Designing a nanobody against the alkaline proteinase inhibitor of Yersinia ruckeri

A proline, set in a loop between a leucine and an aspartate, is the landmark of this site on the alkaline proteinase inhibitor of Yersinia ruckeri. The binder is a nanobody. Nothing here is measured in a lab: every structure is computed, and every outcome is a prediction.

Target sequence: SSLVLPKVGDLSGQWQLQLNVSGAKICDIELKNTPITPDLIWHASGDTDCLSQLLGSAPQGWRPTPDGIMLTDETGSAVAFFERAQNGYENTLPDDAGVIVLRRVQE

Starting nanobody: EVQLVESGGGLVQPGRSLTLSCAASGSISINGYMGWYRQAPGKQRELVAAIHGVYTTYADSVKGRFTISRDNAKNSIYLQMNSLRPEDTALYYCARYDLARRGHLYWGQGTQVTVSS

Computed backbone of the complex, before any changes:
């Protein structure tokens, strides 16, 4: 099934967020394997100014979902959801206004 | 609890300008995705312009004539509409996209723009 919950260890690591328009700034974000709340929320950190501009606030946590990745604040309240897509994870803005792409940094 | 209040609409002659304003109230920051949409009678609502952080997007039909901007101190966005044409006649809506809820937009009530001799 396409709704299998990914393991935290499989998604943790270095990621980048970018709006898919020419010249868009790339925001670095790390999805950590360190829990904030055991089994519910894990630490996230990154370029706070870039992330705030792109997402409205800088996330401090994350969690996997069956269909994507939820970025959260430190209490687990949702900041932005990224659904699984062919080339990573995406938040598709309405009315063809663009796509915010969350993709893993290759090492 | 987010409220978006549009203003600045009216009746203008072709070639003139208008500035639309959208004030956001409540606890929600305007730094996320904010947009202006319009709906002419009998037509589907369409994106006119969006601002998302420092990035802006415009519909092809308004590029070069319309400018979206943000004023964080007033918690407001604006649409400067220059060189108005009769086909710009529509009800204009301000919207904010909830990045955490797929497909969810918060809408204002709209402000009417009519371009007519």
């Amino acid at each position: 099934s396409s709704l299998v919950l990914p393991k935290v260890g499989d998604l943790s690591g270095q990621w980048q967020l970018q709006l898919n328009v020419s010249g868009a700034k790339i925001c670095d974000i790390e999805l950590k394997n360190t829990p904030i709340t055991p089994d519910l929320i894990w630490h996230a950190s990154g370029d706070t100014d870039c992330l705030s501009q792109l997402l409205g606030s800088a996330p401090q946590g994350w969690r996997p979902t069956p269909d994507g990745i939820m970025l959260t604040d430190e209490t687990g309240s949702a900041v932005a959801f990224f659904e699984r897509a062919q080339n990573g994870y995406e938040n598709t803005l309405p009315d063809d206004a663009g796509v915010i792409v969350l993709r893993r940094v290759q090492e | 609890e987010v409220q978006l209040v549009e203003s600045g609409g009216g009746l203008v002659q072709p070639g003139r300008s208008l500035t639309l304003s959208c004030a956001a109230s409540g606890s929600i920051s305007i730094n996320g995705y904010m947009g202006w949409y319009r709906q002419a009678p009998g037509k589907q609502r369409e994106l006119v312009a969006a601002i998302h952080g420092v990035y802006t997007t415009y519909a092809d039909s308004v590029k070069g004539r319309f400018t979206i901007s943000r004023d964080n101190a007033k918690n407001s966005i604006y649409l400067q509409m220059n060189s108005l044409r009769p086909e710009d006649t529509a009800l204009y809506y301000c919207a904010r996209y909830d990045l955490a809820r797929r497909g969810h937009l918060y809408w204002g009530q709209g402000t009417q723009v009519t371009v007519s001799s």

Numbering runs sequentially along each chain, without an antibody scheme. Target residues are marked as such, and all others belong to the binder.

In the starting model, Y33 in CDR1 and Y97 in CDR3 rest against target L93 and P94, while framework residues Y37 and L47 meet target D95. In CDR2, H52 contacts target L54, L93 and I100, and Y55 covers target L19, V21 and A24. In CDR3, L99 pairs backbones with target F81, and R102 forms a salt bridge with target E83. This design is the first running best. Each mutant is made from the running best and compared with it.

Problem: Is the Y55G, L105I mutant predicted to hold onto the target as well as before?

Solution: Yes, about as well, and the running best stays. Glycine gives up the tyrosine's nonpolar contacts and its hydrogen bond to the backbone of target K25. In CDR3, I105 settles against target P94, which leucine only grazes. Y33 shifts from target P94 and A97 toward target L19 and L54, and H52 loses its hydrogen bond. Gains may offset losses, but the two replacements cannot be judged separately.

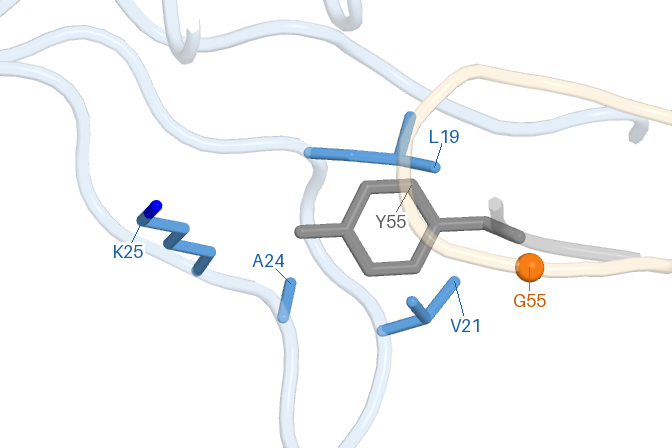
Y55G beside target L19, V21, A24 and K25, with the old side chain gray, the new one orange and target residues blue. Throughout, dashed lines are the polar contacts of just the one model drawn; the text goes by what most predictions agree on, which may be fewer bonds.

Problem: If the binder carries S29D, does its predicted binding get stronger?

Solution: No, it stays about the same, and serine remains. This CDR1 serine only skims target G56, and aspartate likewise skims target G56 and S57, neither of which offers a countercharge.

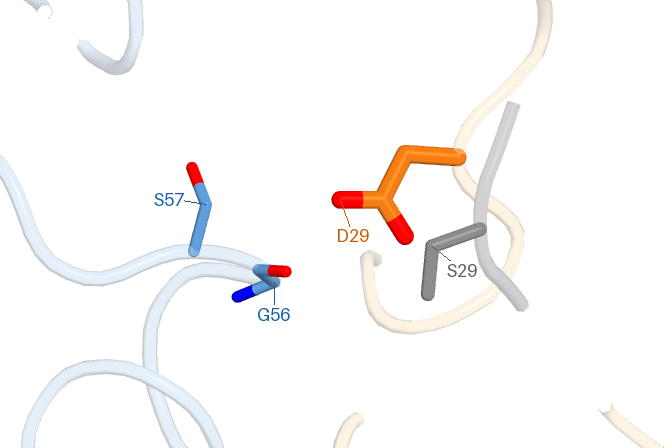
S29D beside target G56 and S57.

Problem: Does G53S leave the predicted affinity unchanged?

Solution: No, predicted affinity increases, and this mutant becomes the running best. Glycine and serine at this CDR2 position both merely brush target Q53, so the contacts do not explain the gain. Serine allows the backbone less freedom and may steady the loop.

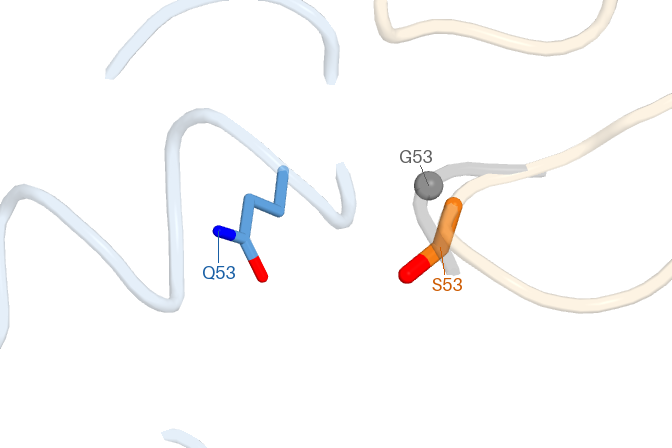
G53S beside target Q53.

Problem: Would R102H hurt the binder's modelled grip on the target?

Solution: No, binding is expected to hold steady, and arginine stays. Arginine lies against target E83 and pairs with its charge, whereas histidine hardly reaches it. That salt bridge appears dispensable, although a new contact between N31 and target S52 could compensate.

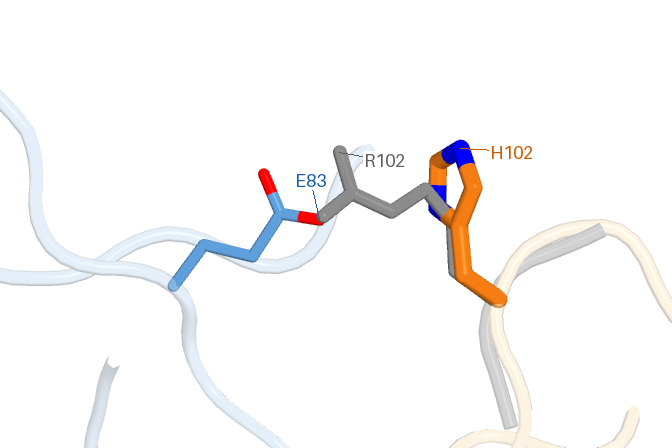
R102H beside target E83.

Problem: Does the Y97G mutant outperform the running best in predicted binding?

Solution: No, it underperforms and is dropped. Tyrosine covers target L93 and P94 and hydrogen-bonds to the backbone of target T92, while glycine makes no lasting contact. New contacts from N31, S53 and L105 do not make up the difference, suggesting that this target loop needs a substantial side chain against it.

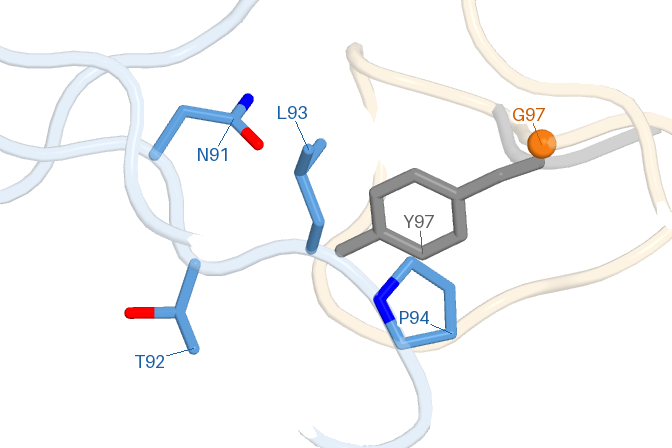
Y97G beside target N91, T92, L93 and P94.

Problem: Is the pair S29Y and H52W bad news for predicted binding?

Solution: Yes, it is bad news, and neither is kept. Y29 loses the hydrogen bond that serine now makes to the backbone of target G56. W52 keeps target L93 and reaches target L19 and A97, but gives up histidine's contact with target I100 and its hydrogen bond to the backbone of target L54. Trading backbone hydrogen bonds for bulk may be the cost, though either replacement could be responsible.

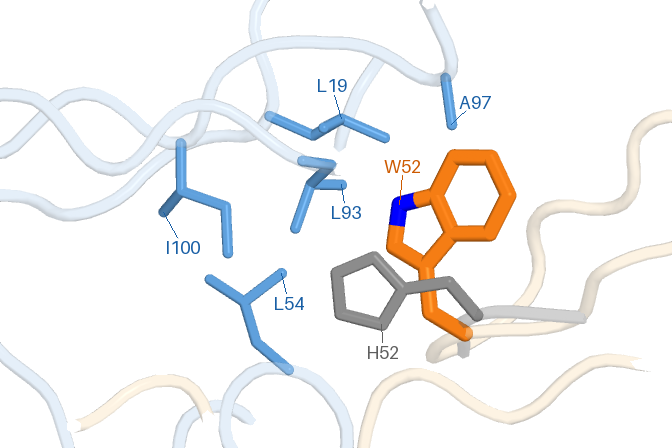
H52W beside target L19, L54, L93, A97 and I100.

Problem: Is the I30T, H104Y mutant expected to hold on as well as before?

Solution: Yes, about as well, and the running best is unchanged. Neither position 30 in CDR1 nor position 104 in CDR3 engages the target consistently, before or after. N31 and Y97 pick up contacts without evident benefit.

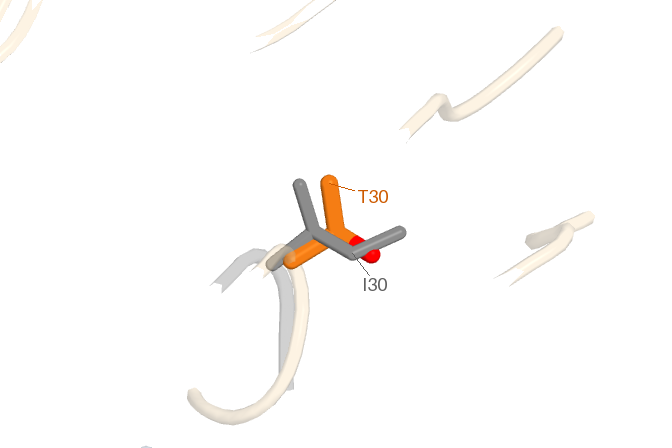
I30T, with no target residue close enough to draw.

Problem: If the binder carries G32Q, does its computed binding get stronger?

Solution: Yes, slightly, and G32Q joins the running best. Glycine in CDR1 only grazes target G56, whereas glutamine hydrogen-bonds to the backbone of target L55. S53 also gains a hydrogen bond to the backbone of target Q53. Polar partners for this helical stretch plausibly explain the small gain.

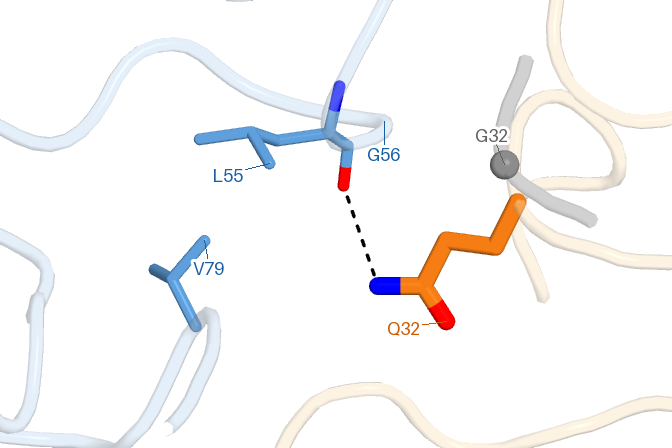
G32Q beside target L55, G56 and V79.

Problem: Does R102P leave the predicted affinity intact?

Solution: Yes, it is intact but no better, so the running best stays. Arginine here forms a salt bridge with target D67 and leans on target E83. Proline instead rests on target F81, exchanging a charge pair for a nonpolar contact at no apparent cost.

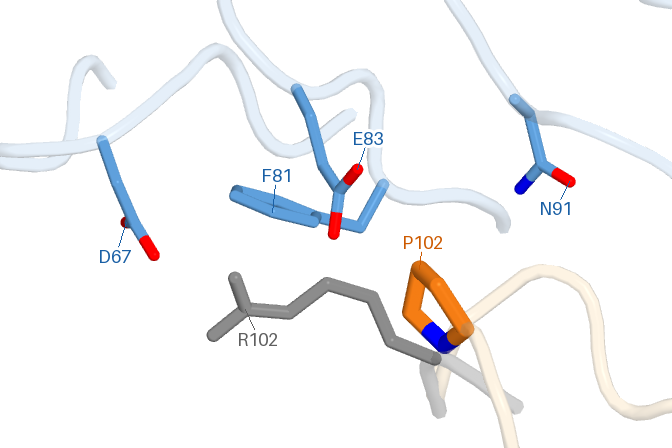
R102P beside target D67, F81, E83 and N91.

Problem: Would V54H with Y97Q hurt the modelled grip?

Solution: Yes, predicted binding weakens, and both are dropped. In CDR2, H54 lies against target Q53 and hydrogen-bonds to it, where valine scarcely reaches. Q97 keeps target P94 but loses target L93 and the hydrogen bond that tyrosine now makes to target N91. The missing ring is a likely cause, given Y97G, but this pair does not isolate it.

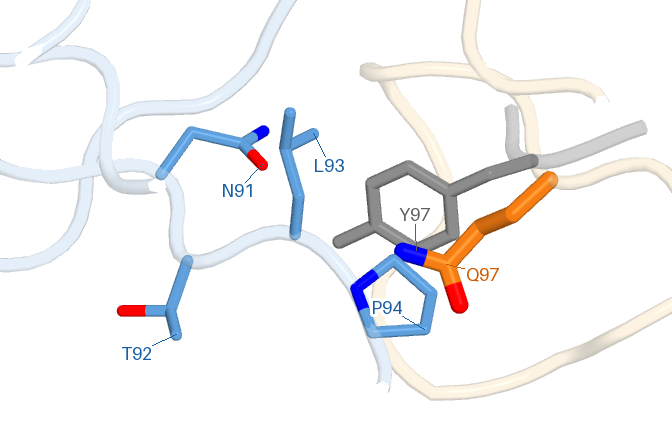
Y97Q beside target N91, T92, L93 and P94.

Problem: Does the V54L, Y97V mutant outperform the running best in computed binding?

Solution: No, it underperforms and is set aside. The binder's L54 finds no stable partner, and V97 only brushes target L93 and P94, with no hydrogen bond to target N91. H52 also slips off target L93. Valine is nonpolar but probably too short to stand in for tyrosine, though V54L may share the blame.

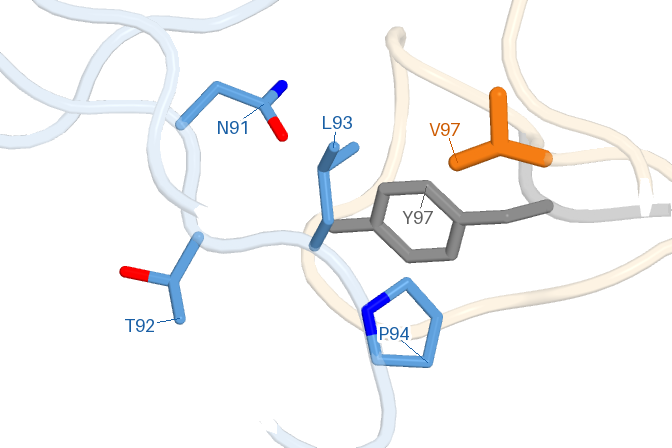
Y97V beside target N91, T92, L93 and P94.

Problem: Is Y55Q bad news for predicted binding?

Solution: Yes, it is, so tyrosine stays. Glutamine leaves target L19, V21, A24 and K25 and hydrogen-bonds to the backbone of target A97. Meanwhile Y33 no longer rests on target L93, nor Y37 on target D95. Since Y55G is tolerated alongside L105I, the harm may come from this wider disturbance as well as from the lost ring.

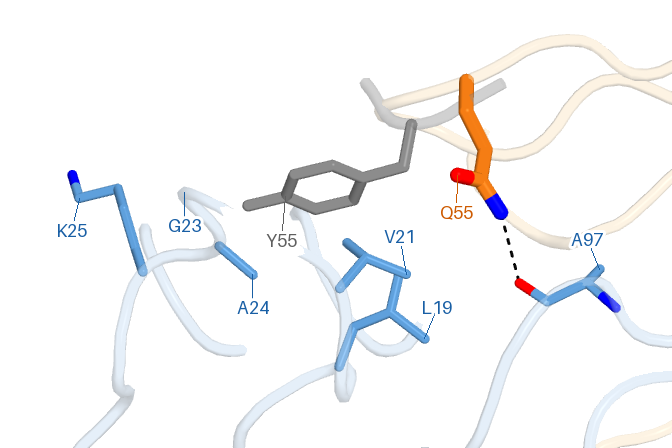
Y55Q beside target L19, V21, G23, A24, K25 and A97.

Problem: Is the Y33M mutant predicted to hold on as well as before?

Solution: No, it holds on less well in the model and is dropped. Tyrosine spans target L93, P94 and A97. Methionine keeps target L93 but turns toward target I100, and H52 loses target L93. A flat ring seems to cover this loop better than a flexible chain does.

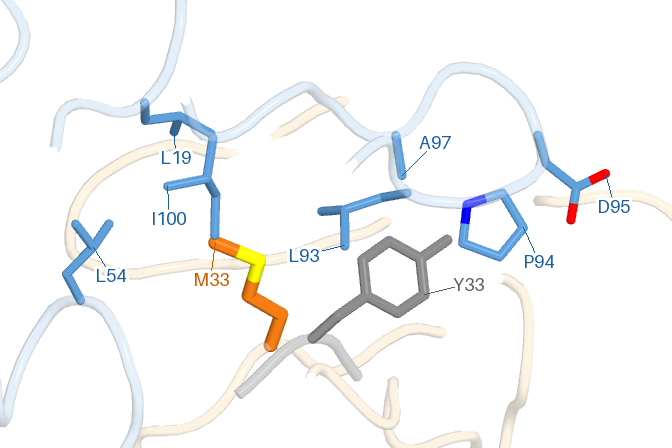
Y33M beside target residues including L93, P94, D95, A97 and I100.

Problem: If the binder carries Y97H, does its predicted binding get stronger?

Solution: No, it weakens instead, and tyrosine remains. Histidine retains target P94 but loses target L93 and the hydrogen bond to target N91. This single replacement suggests that a smaller, more polar ring is not enough.

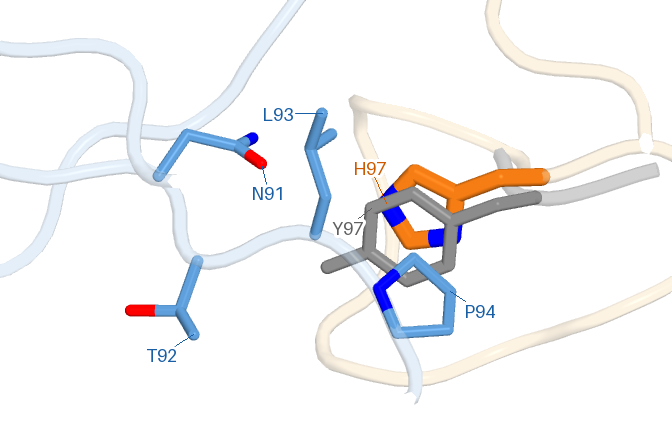
Y97H beside target N91, T92, L93 and P94.

Problem: Does Y97M with R102K leave the computed affinity intact?

Solution: No, computed affinity drops, and neither is kept. Methionine still meets target L93 and P94 but lacks the hydrogen bond to target N91. Lysine keeps the salt bridge to target D67, adds one to target E83 and touches target F81. Because position 102 tolerates other replacements, suspicion falls on the loss of tyrosine's shape and hydroxyl, without proof.

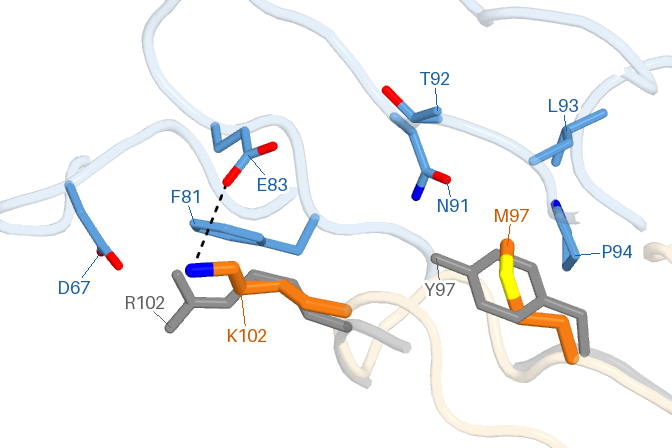
Y97M and R102K beside target D67, F81, E83, N91, T92, L93 and P94.

Problem: Would I30T with L105Y hurt the modelled grip?

Solution: No, it improves slightly, and both enter the running best. Position 30 still has no regular partner, and Y105 lies against target P94 as leucine does. Y33 gains hydrogen bonds to target D95 and the backbone of target P94. A better-seated Y33 may be the benefit, but neither replacement can claim it alone.

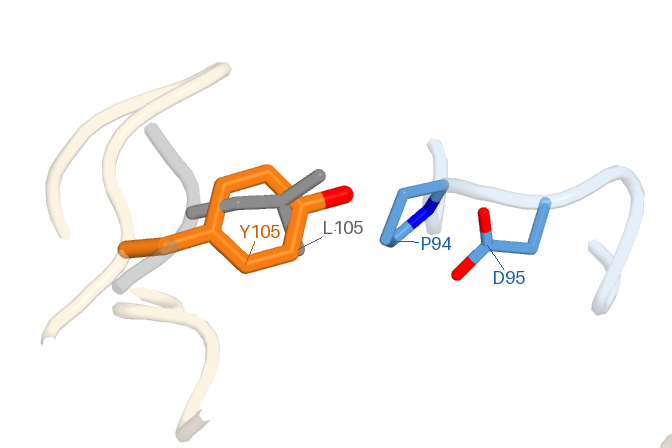
L105Y beside target P94 and D95.

Problem: Does the Q32G, R102P mutant outperform the running best in predicted binding?

Solution: Yes, it outperforms and becomes the running best. By now Q32 only grazes target L55 and G56, and the restored glycine lightly touches these plus target S52 and Q53. Proline gives up the salt bridge with target E83 and makes no lasting contact, while S53 loses its hydrogen bond. The contacts do not explain the gain. Loop shape may matter, but R102P alone is neutral in an earlier design, so the credit stays with the pair.

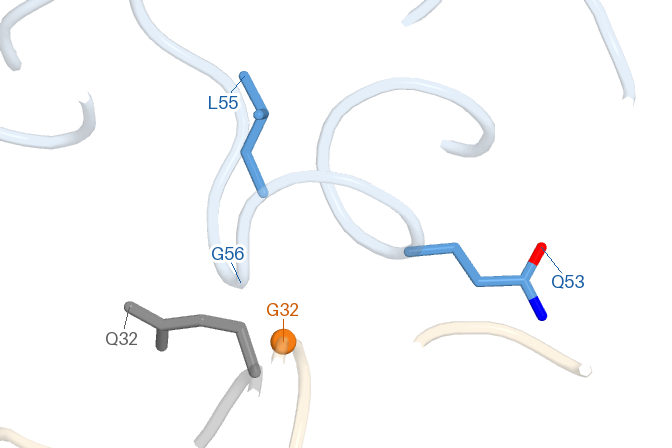
Q32G beside target Q53, L55 and G56.

Problem: Is H104Y bad news for predicted binding?

Solution: No, it is neither good nor bad, and histidine stays. Neither side chain keeps contact with the target, so the larger ring presumably has little to offer. Y37 stops resting against target D95, with no clear consequence.

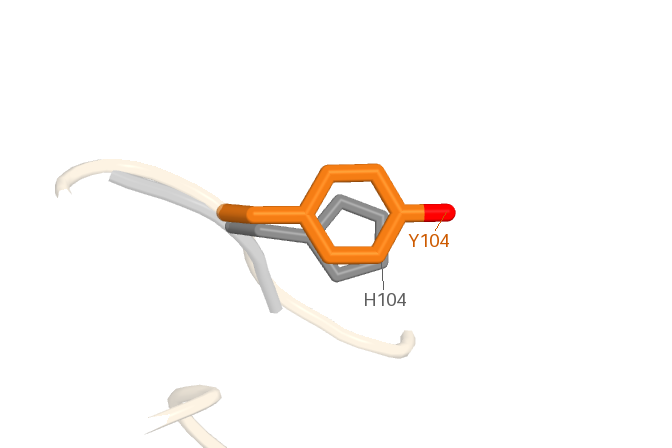
H104Y, with no target residue close enough to draw.

The overall best design carries I30T, G53S, R102P and L105Y, with position 32 back at glycine. Its predicted binding is far better than that of the start, and its interface is modelled with confidence.

Final nanobody: EVQLVESGGGLVQPGRSLTLSCAASGSISTNGYMGWYRQAPGKQRELVAAIHSVYTTYADSVKGRFTISRDNAKNSIYLQMNSLRPEDTALYYCARYDLARPGHYYWGQGTQVTVSS

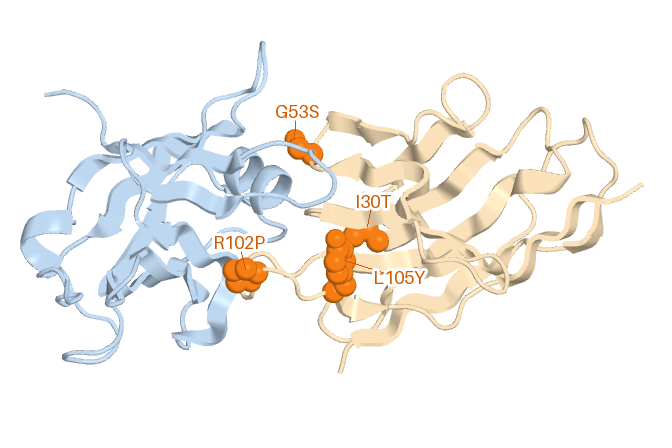
The whole final complex, with the target pale blue, the binder pale orange and side chains that differ from the start as orange spheres.

Against this target, the predictions favor tyrosines around the loop of target L93, P94 and D95. Y97 has the strongest support, since every mutant lacking it fares worse, and Y33 does better than methionine. Y105 joins them at target P94, while Y37 and L47 meet target D95.

Beside that loop, the models favor H52, which combines nonpolar contacts with a hydrogen bond to the target's backbone, and Y55 over target L19, V21 and A24. Serine is preferred to glycine at position 53, and S29 hydrogen-bonds to the backbone of target G56. L99 and A100 line the strand from target A78 to F81, although no mutant tests them. Position 102 appears not to need a charge, and proline there does well together with G32.

The predictions argue against smaller or nonaromatic side chains at position 97, methionine at 33, glutamine at 55, and bulky aromatics at 29 and 52 together. They also caution against judging a replacement by its new contacts alone, because an added salt bridge or hydrogen bond can accompany weaker predicted binding.